# Edits to an antibody Fv against a Streptomyces SH3 domain-containing protein

Target, an SH3 domain-containing protein from Streptomyces (possibly one domain of it): MLGATVLTLGTILAATPVAGATDTVARDGRPAVENRGDFAVERSFTTWATNVNVRHNNADYARCNNSPSVANCPNVRGKVNPGESFEAWCQKRGSQTVGGNPYWVYIIRPNFSGWMASYYVDYPDHVLPDTPFC

Starting Fv, numbered sequentially along each chain: VH: QVQLVQSGAEVKKPGSSVKVSCKASGGTSKYVATHWVRQAPGQGLEYLGYIVASLEFINYNEKFKGRVTITADKSTSTAYMELSSLRSEDTAVYYCARSKFRFYLDAFAYWGQGTMVTVSS VL: DVVMTQSPLSLPVTLGQPASISCRSSQSLLFISGNNLLYWFQQRPGQSPRRLIYKASNRDSGVPDRFSGSGSGTDFTLKISRVEAEDVGVYYCMQGTQAPYTFGQGTKLEIK

Folding the sequences together gives this model.
């Protein structure tokens, strides 16, 4: 049955609908990929804080990714505000604790990606659910 | 189907560096990791690190921090691993491996053919 | 680092008989979503590793159904229901929960 589901075209259409709008749950088209339960990843979060920096190191990606902190990730790639959802790619302990939380999360937005202190994620625990450690 | 083709075998002297390439062909997803693993003769598998080029994400095994550099060229679909300050203990077959989809649920789905690196004086 | 321990390290088997390989991790590999991030690889003599099983129990495409994986948490098993000559090689388990990703020592399967 090849191609049938390709109509919807977006196995990655695991849309991250902001709550409430036409909540077709997953929309109608649930993540259509047969392997979604095996390989698909839907880890969408928001922040409780305004103007939260999303950081990287334009000169040295590995220094930043290996040990996230303001010092190791000096470049601001973008900011997030309440109501702006983002995907969590992976998380790890950084070299800097923010708000008592030693974890940082690598996040994806449509127009940028980078590290964010997990303290600012709108979630009650230090470690985010369904988000692998990198 | 993804195919990973690595550069050819190398013989190196202690103290030098080696750079191994891994070119991917086939339908590759945007957010896939390219991993590097090595295997000394008669020994098991040892992890070096990975890159997710589209996310500008690179992570190294701390055991090799300072000696391993992993890079990628998106225009050629090629990843590189460079190991510096070579010692005889670095003699191994070096493999690249790739996820089919996102790396943590689909780890190591495809493997390159391996690149033998021999370090001898 | 998560330590992966395989047993046995050497496994001589008669053709047509079952084989079983154990893998134990120093930490639970169970992800919050219910997935065990444990993988099995086969390396035939002179070849690159090949993935057989992903997420503890899922067989990769093209892997014969005589291979099966089971287990959860810290204890995992790879079974071959009827060993064939082509099954000769070294089998590795690997954890995918956190970098550095780590492998078991390998189990060398040989025909008696």
């Amino acid at each position: 049955m090849l191609g049938a589901t390709v109509l919807t075209l977006g196995t990655i259409l695991a849309a991250t609908p902001v709550a409430g709008a036409t909540d077709t749950v997953a929309r109608d088209g649930r993540p259509a990929v047969e392997n979604r339960g095996d390989f698909a990843v839907e880890r969408s979060f928001t922040t409780w804080a305004t103007n939260v920096n999303v950081r990287h190191n334009n000169a040295d990606y590995a220094r930043c990714n290996n040990s996230p902190s303001v010092a190791n990730c000096p470049n601001v790639r973008g900011k997030v505000n309440p109501g702006e959802s983002f995907e969590a790619w992976c998380q790890k302990r950084g070299s800097q604790t923010v708000g008592g939380n030693p974890y940082w999360v690598y996040i994806i937005r449509p127009n940028f990606s980078g590290w964010m202190a997990s303290y600012y994620v709108d979630y009650p625990d230090h470690v985010l659910p369904d988000t692998p450690f990198c | 189907q993804v195919q990973l083709v690595q550069s050819g075998a190398e013989v190196k002297k202690p103290g030098s560096s080696v750079k191994v390439s891994c070119k991917a062909s086939g339908g590759t997803s945007k957010y896939v990791a390219t991993h590097w693993v090595r295997q000394a003769p008669g020994q098991g598998l040892e992890y070096l690190g990975y890159i997710v080029a589209s996310l500008e994400f690179i992570n190294y095994n701390e055991k090799f921090k300072g000696r391993v550099t992993i890079t990628a060229d998106k225009s050629t679909s090629t990843a590189y691993m460079e190991l510096s300050s070579l010692r005889s203990e670095d003699t191994a077959v070096y493999y690249c491996a790739r996820s089919k989809f996102r790396f943590y649920l689909d780890a190591f789905a495809y493997w390159g053919q391996g690149t033998m690196v021999t370090v001898s004086s | 680092d998560v330590v992966m321990t395989q047993s046995p390290l050497s496994l001589p088997v008669t053709l047509g008989q079952p084989a079983s390989i154990s893998c134990r991790s120093s930490q639970s590999l169970l992800f919050i979503s219910g997935n065990n991030l444990l993988y099995w690889f086969q390396q035939r003599p002179g070849q690159s590793p090949r993935r057989l099983i992903y997420k503890a129990s899922n067989r990769d495409s093209g892997v014969p159904d005589r291979f099966s994986g089971s287990g959860s948490g810290t204890d995992f098993t790879l079974k071959i229901s009827r060993v064939e000559a082509e099954d000769v090689g070294v089998y590795y388990c690997m954890q995918g929960t956190q970098a550095p990703y780590t492998f078991g020592q390998g189990t060398k399967l040989e025909i008696k």

All structures and effects reported here were computed predictions rather than measurements.

## Heavy Ile58→Thr

The heavy Ile58→Thr mutant's predicted affinity decreased sharply. Isoleucine had rested against target Tyr61, with a backbone hydrogen bond to target Asn65. The mutant could not be placed reliably, so the loss of nonpolar surface was only a possible cause.

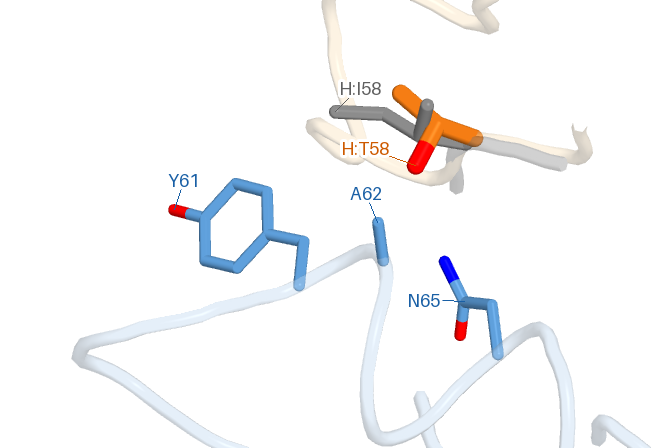
Heavy Ile58→Thr laid onto the earlier pose, with the old side chain gray, the new one orange, and target Tyr61, Ala62 and Asn65 blue. Here and below, any dashes link polar atoms that lie close in one sampled model; the text follows the consensus of the predictions, so the two can differ.

## Light Ile32→Ser

With light Ile32→Ser, the binder was predicted to hold the target more firmly. Isoleucine had touched target Pro129, whereas serine, in a shifted pose, hydrogen-bonded to target Asp130 through both backbone and side chain. Light Thr97 also gained a backbone bond to target Phe133. These bonds plausibly outweighed the lost salt bridge between light Lys55 and target Asp38. The mutant became the working design.

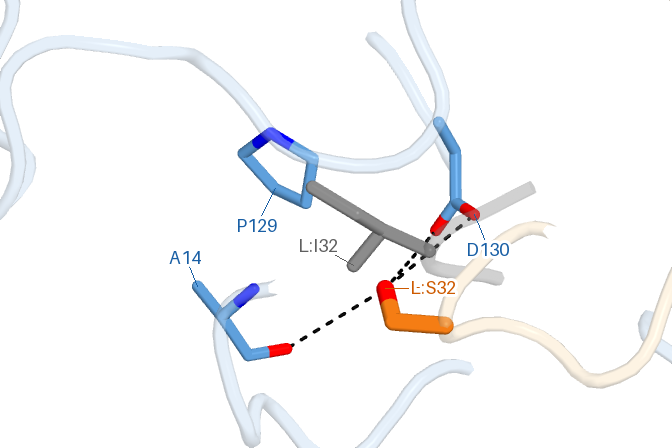
Light Ile32→Ser in the new pose, with target Pro129 and Asp130.

## Heavy Tyr104→Lys

Heavy Tyr104→Lys was expected to leave binding about unchanged. Tyrosine had only grazed target Arg43. Lysine formed a salt bridge with target Glu42, bonded to the backbone of target Ala88 and Asp130, and lay against target Trp89 and Pro132. The cost of desolvating and ordering a flexible, charged side chain may have cancelled these gains. Tyrosine was kept.

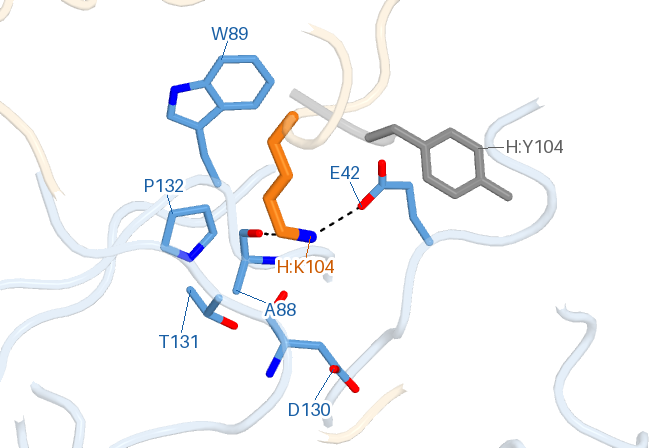
Heavy Tyr104→Lys in the new pose, with target Glu42, Ala88, Trp89, Asp130 and Pro132.

## Heavy Phe57→Tyr

Engineered into the working design, heavy Phe57→Tyr greatly loosened predicted binding. Phenylalanine had nestled among target Asn65, Cys90, Tyr106, Trp115 and Cys134. No dependable pose emerged for the mutant, but this largely nonpolar pocket may have lacked room or a partner for the added hydroxyl.

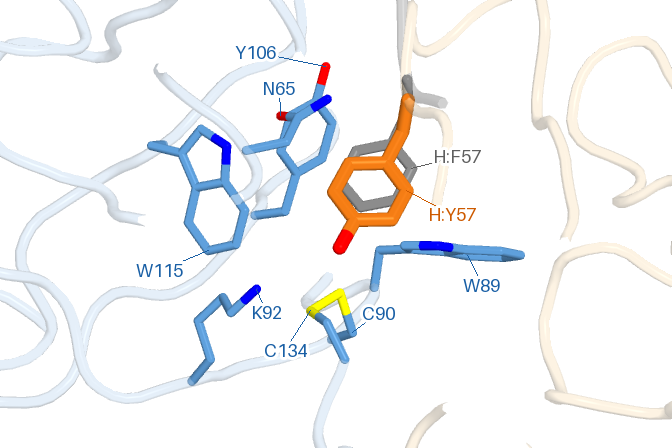
Heavy Phe57→Tyr with target Asn65, Cys90, Tyr106, Trp115 and Cys134.

## Light Ser33→Tyr

The light Ser33→Tyr mutant was predicted to perform on par with the working design and was not adopted. Serine's backbone bond to target Asp130 gave way to glancing contacts with target Asn35, Val41 and Asp130. Light Ser32 and Thr97 also lost backbone bonds, perhaps offset by new packing of heavy Ile58 against target Ala62.

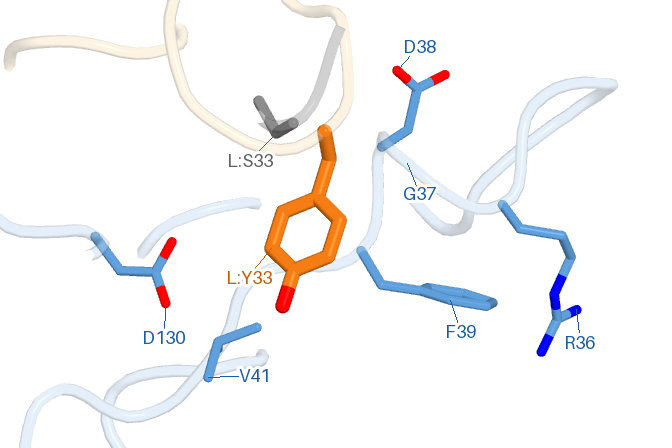
Light Ser33→Tyr in the new pose, with target Val41 and Asp130.

## Light Ala99→Leu

The light Ala99→Leu mutant's computed affinity decreased. Leucine reached target Cys134, but alanine's backbone bond to target Phe133 disappeared, as did the backbone bonds of light Ser32 and Thr97. The extra bulk probably kept the loop from lying close to the target's C-terminal segment.

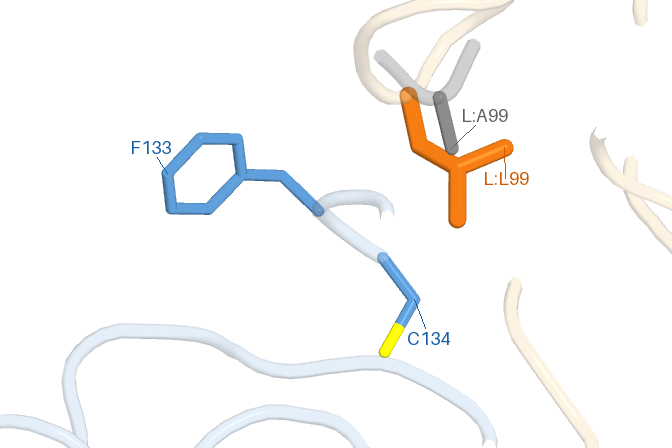
Light Ala99→Leu with target Phe133 and Cys134.

## Heavy Tyr104→Pro

With heavy Tyr104→Pro, the modelled binder held the target more firmly, and the edit was carried forward. Where tyrosine had made little contact, proline sat against target Trp89 and Pro132. As the pose shifted, heavy Leu105 met target Phe39 and Val41, and heavy Asn59 bonded to target Asn66, although light Ser32 and Thr97 lost their hydrogen bonds. Lysine had reached the same two residues as proline without benefit, suggesting that a compact, rigid, uncharged ring mattered.

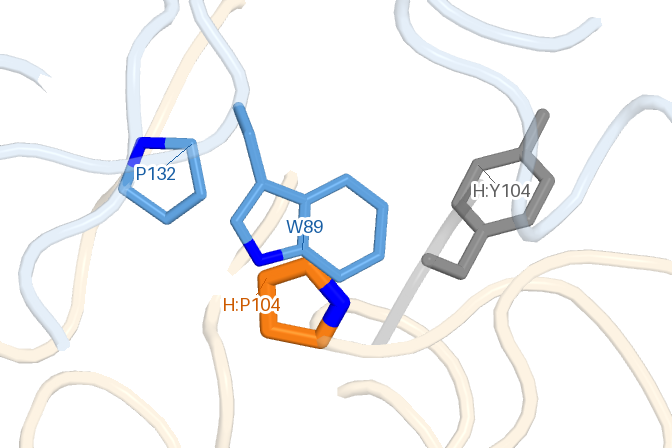
Heavy Tyr104→Pro in the new pose, with target Trp89 and Pro132.

## Heavy Leu105→Asn

Heavy Leu105→Asn was predicted to leave binding essentially unchanged. Leucine had covered target Phe39 and Val41, while the similarly sized asparagine retained only Phe39. The valine contact therefore seemed dispensable. Leucine stayed in the working design.

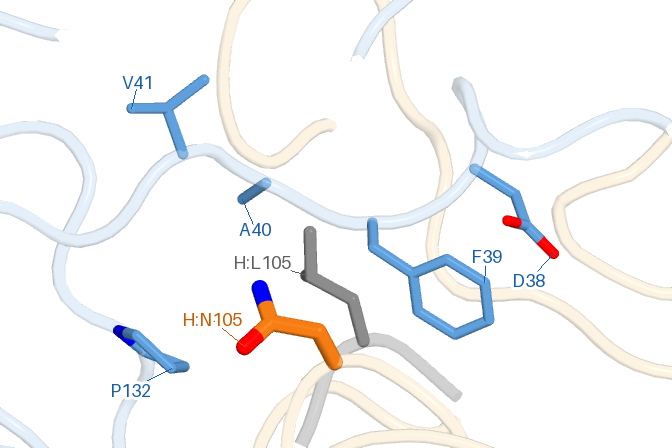
Heavy Leu105→Asn with target Phe39 and Val41.

## Heavy Leu105→Ser

Introduced into the working design, heavy Leu105→Ser loosened modelled binding. Serine merely brushed target Ala40, and target Phe39 lost its packing with this position, heavy Asp106 and light Tyr54. Hydrogen bonds gained elsewhere did not compensate. Since asparagine was tolerated, reaching Phe39 appeared more important than being nonpolar.

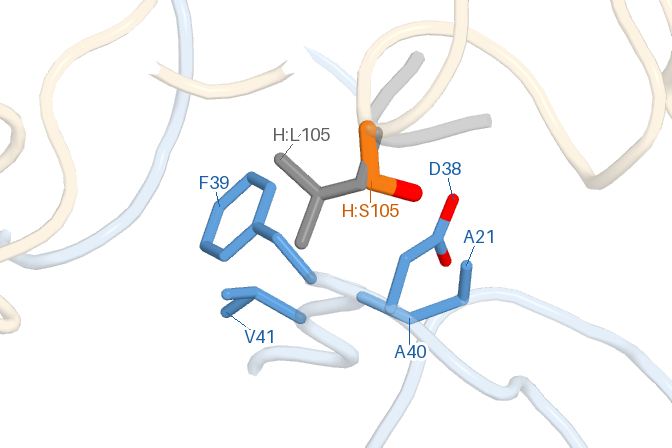
Heavy Leu105→Ser with target Phe39, Ala40 and Val41.

## Heavy Phe57→Met

In the predictions, the heavy Phe57→Met mutant performed about as well as the working design, which was retained. Methionine kept the contacts with target Asn65, Tyr106 and Trp115 but not those with the two cysteines. Set beside the tyrosine result, this suggested that the pocket needed a fitting nonpolar group, whether aromatic or not.

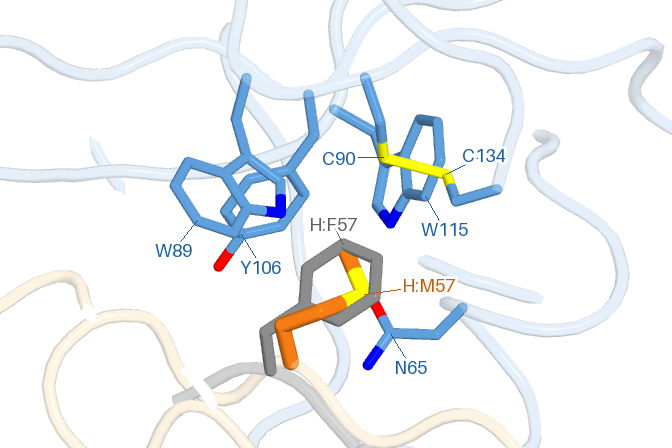
Heavy Phe57→Met with target Asn65, Cys90, Tyr106, Trp115 and Cys134.

## Light Tyr101→Asp

The light Tyr101→Asp mutant's predicted affinity fell. Tyrosine had only skimmed target Phe133, and aspartate made no lasting contact, so direct interactions explained little. The ring may have supported neighbouring loops, since the pose moved and light Phe31 left target Val41.

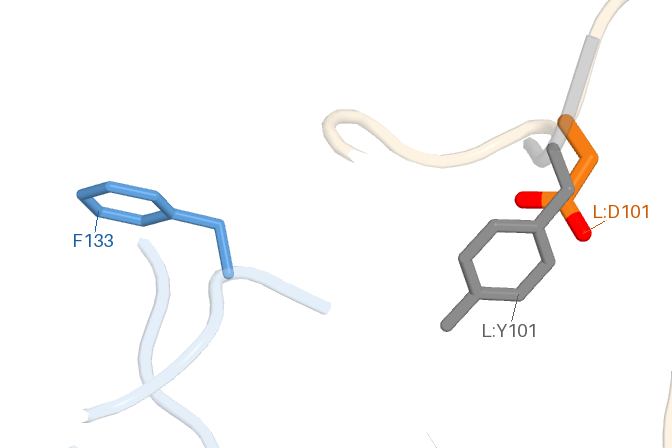
Light Tyr101→Asp with target Phe133.

## Heavy Asp106→Tyr

With heavy Asp106→Tyr, the binder was predicted to hold the target far less firmly. Tyrosine kept aspartate's contact with target Phe39 and added target Glu34. However, heavy Leu105 and light Phe31 both left target Val41, and light Tyr54 lost its hydrogen bond to target Asp38. The large ring probably displaced the surrounding interface.

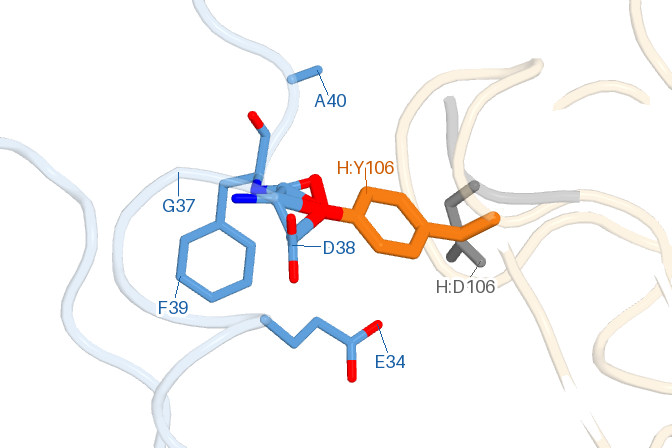
Heavy Asp106→Tyr with target Glu34, Asp38 and Phe39.

## Heavy Ile58→His

Heavy Ile58→His was expected to weaken binding. Histidine still lay against target Tyr61 and Ala62, but the backbone bond to target Asn65 was lost. Together with the threonine result, this suggested that a sizeable aliphatic side chain seated this segment better than a polar one.

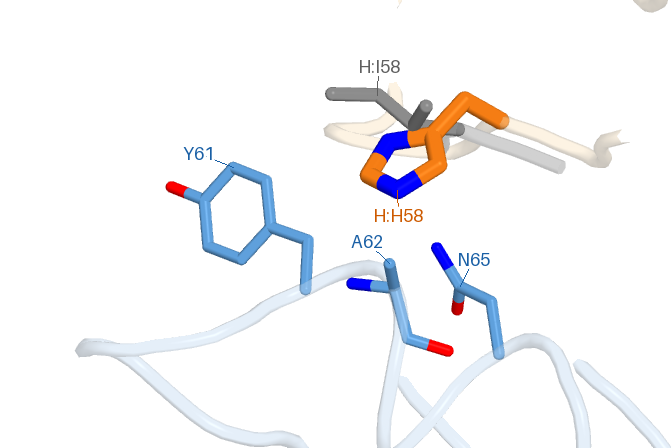
Heavy Ile58→His with target Tyr61, Ala62 and Asn65.

## Light Gln98→Phe

Built into the working design, light Gln98→Phe loosened computed binding. Glutamine had leaned on target Phe133, whereas phenylalanine found no stable partner. The rigid ring apparently could not follow the path of the more flexible glutamine, despite having an aromatic residue nearby.

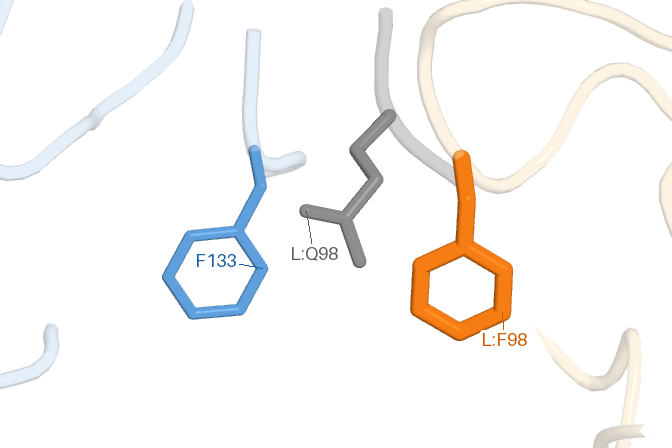
Light Gln98→Phe with target Phe133.

## Light Thr97→Leu

The light Thr97→Leu mutant was predicted to outperform the working design and replaced it. Both residues made only marginal contact with target Phe133, so the benefit was probably indirect. In the shifted pose, target Trp89 gained packing from heavy Phe57 and a backbone hydrogen bond from heavy Phe103, while losing contact with heavy Tyr31 and Arg102.

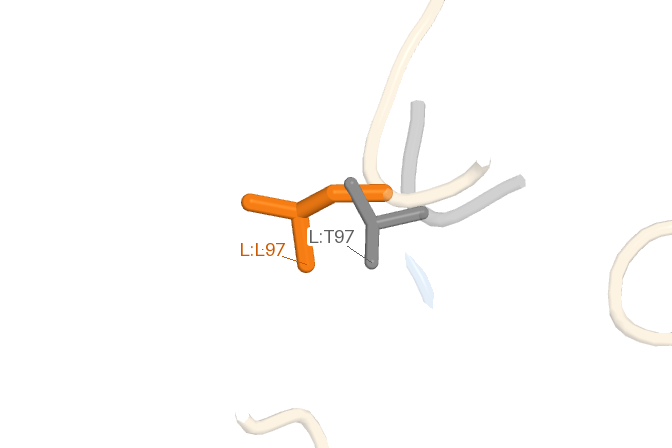
Light Thr97→Leu, with no target residue near enough to be drawn.

## Heavy Lys30→Asp

The heavy Lys30→Asp mutant's modelled affinity decreased. Neither residue engaged the target consistently, leaving no direct explanation. The charge reversal may have acted through the altered pose, in which heavy Phe57, Ile58 and Asn59 lost contacts with target Trp89, Ala62 and Asn66, respectively.

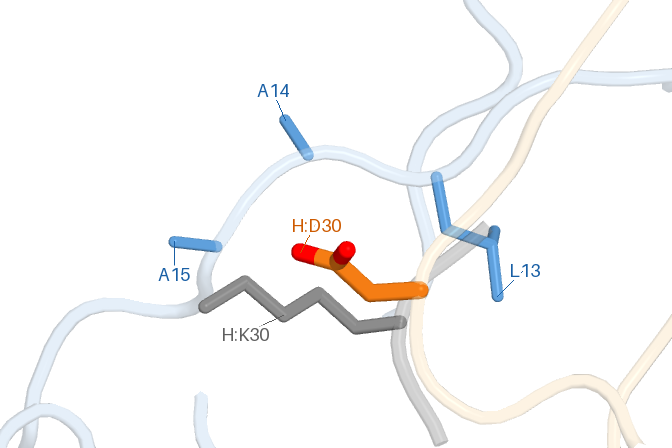
Heavy Lys30→Asp with target Leu13, Ala14 and Ala15.

## Heavy Glu56→Trp

With heavy Glu56→Trp, the binder was predicted to grip the target less firmly. Tryptophan preserved the backbone bond to target His56 and the packing against target Tyr61, and added a backbone bond to target Asn65. It gave up glutamate's salt bridge to target Arg77 and hydrogen bond to Tyr61, which likely accounted for the decline.

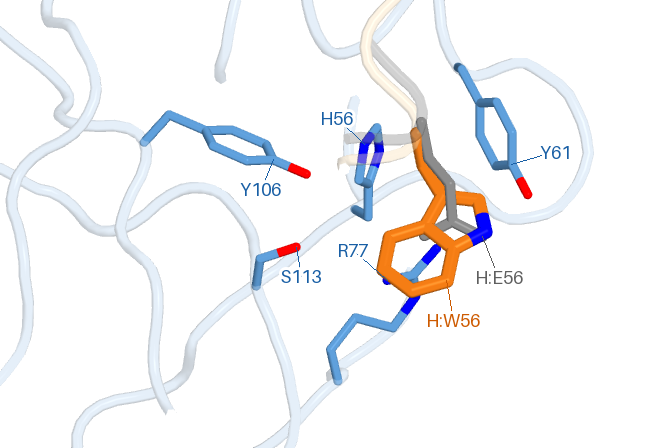
Heavy Glu56→Trp with target His56, Tyr61 and Arg77.

## Light Ile32→Ser, heavy Tyr104→Pro and light Thr97→Leu combined

The best design overall carried these three edits. It ranked far above the start in predicted binding, and its interface was modelled with confidence.

Final Fv: VH: QVQLVQSGAEVKKPGSSVKVSCKASGGTSKYVATHWVRQAPGQGLEYLGYIVASLEFINYNEKFKGRVTITADKSTSTAYMELSSLRSEDTAVYYCARSKFRFPLDAFAYWGQGTMVTVSS VL: DVVMTQSPLSLPVTLGQPASISCRSSQSLLFSSGNNLLYWFQQRPGQSPRRLIYKASNRDSGVPDRFSGSGSGTDFTLKISRVEAEDVGVYYCMQGLQAPYTFGQGTKLEIK

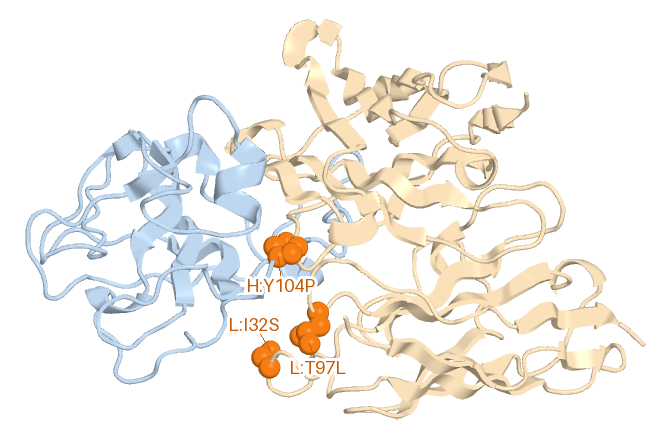
The whole final complex, with the target pale blue, the binder pale orange and the side chains that differ from the start as orange spheres.

## What the predictions favored

Two heavy-chain loops carried most of the modelled interface. In CDR-H2, the predictions favored glutamate at heavy 56 facing target Arg77, phenylalanine or methionine at heavy 57 beside target Tyr106 and Trp115, and isoleucine at heavy 58 against target Tyr61. In CDR-H3, they favored proline at heavy 104 against target Trp89 and Pro132, a side chain at heavy 105 long enough to reach target Phe39, and compact aspartate at heavy 106. Heavy Val52, Leu55 and Phe103 also surrounded target Trp89 but were not varied.

In the light chain, along the target's C-terminal segment, the preferred residues were serine at 32, leucine at 97, glutamine at 98, alanine at 99 and tyrosine at 101.

The predictions argued most strongly against tyrosine at heavy 57 or 106 and threonine at heavy 58. They also disfavored shortening heavy 105 to serine, placing bulky residues at heavy 56 or light 98 and 99, and introducing aspartate at heavy 30 or light 101. Added contacts alone did not ensure better predicted binding, and the fit of the surrounding loops appeared to matter as much.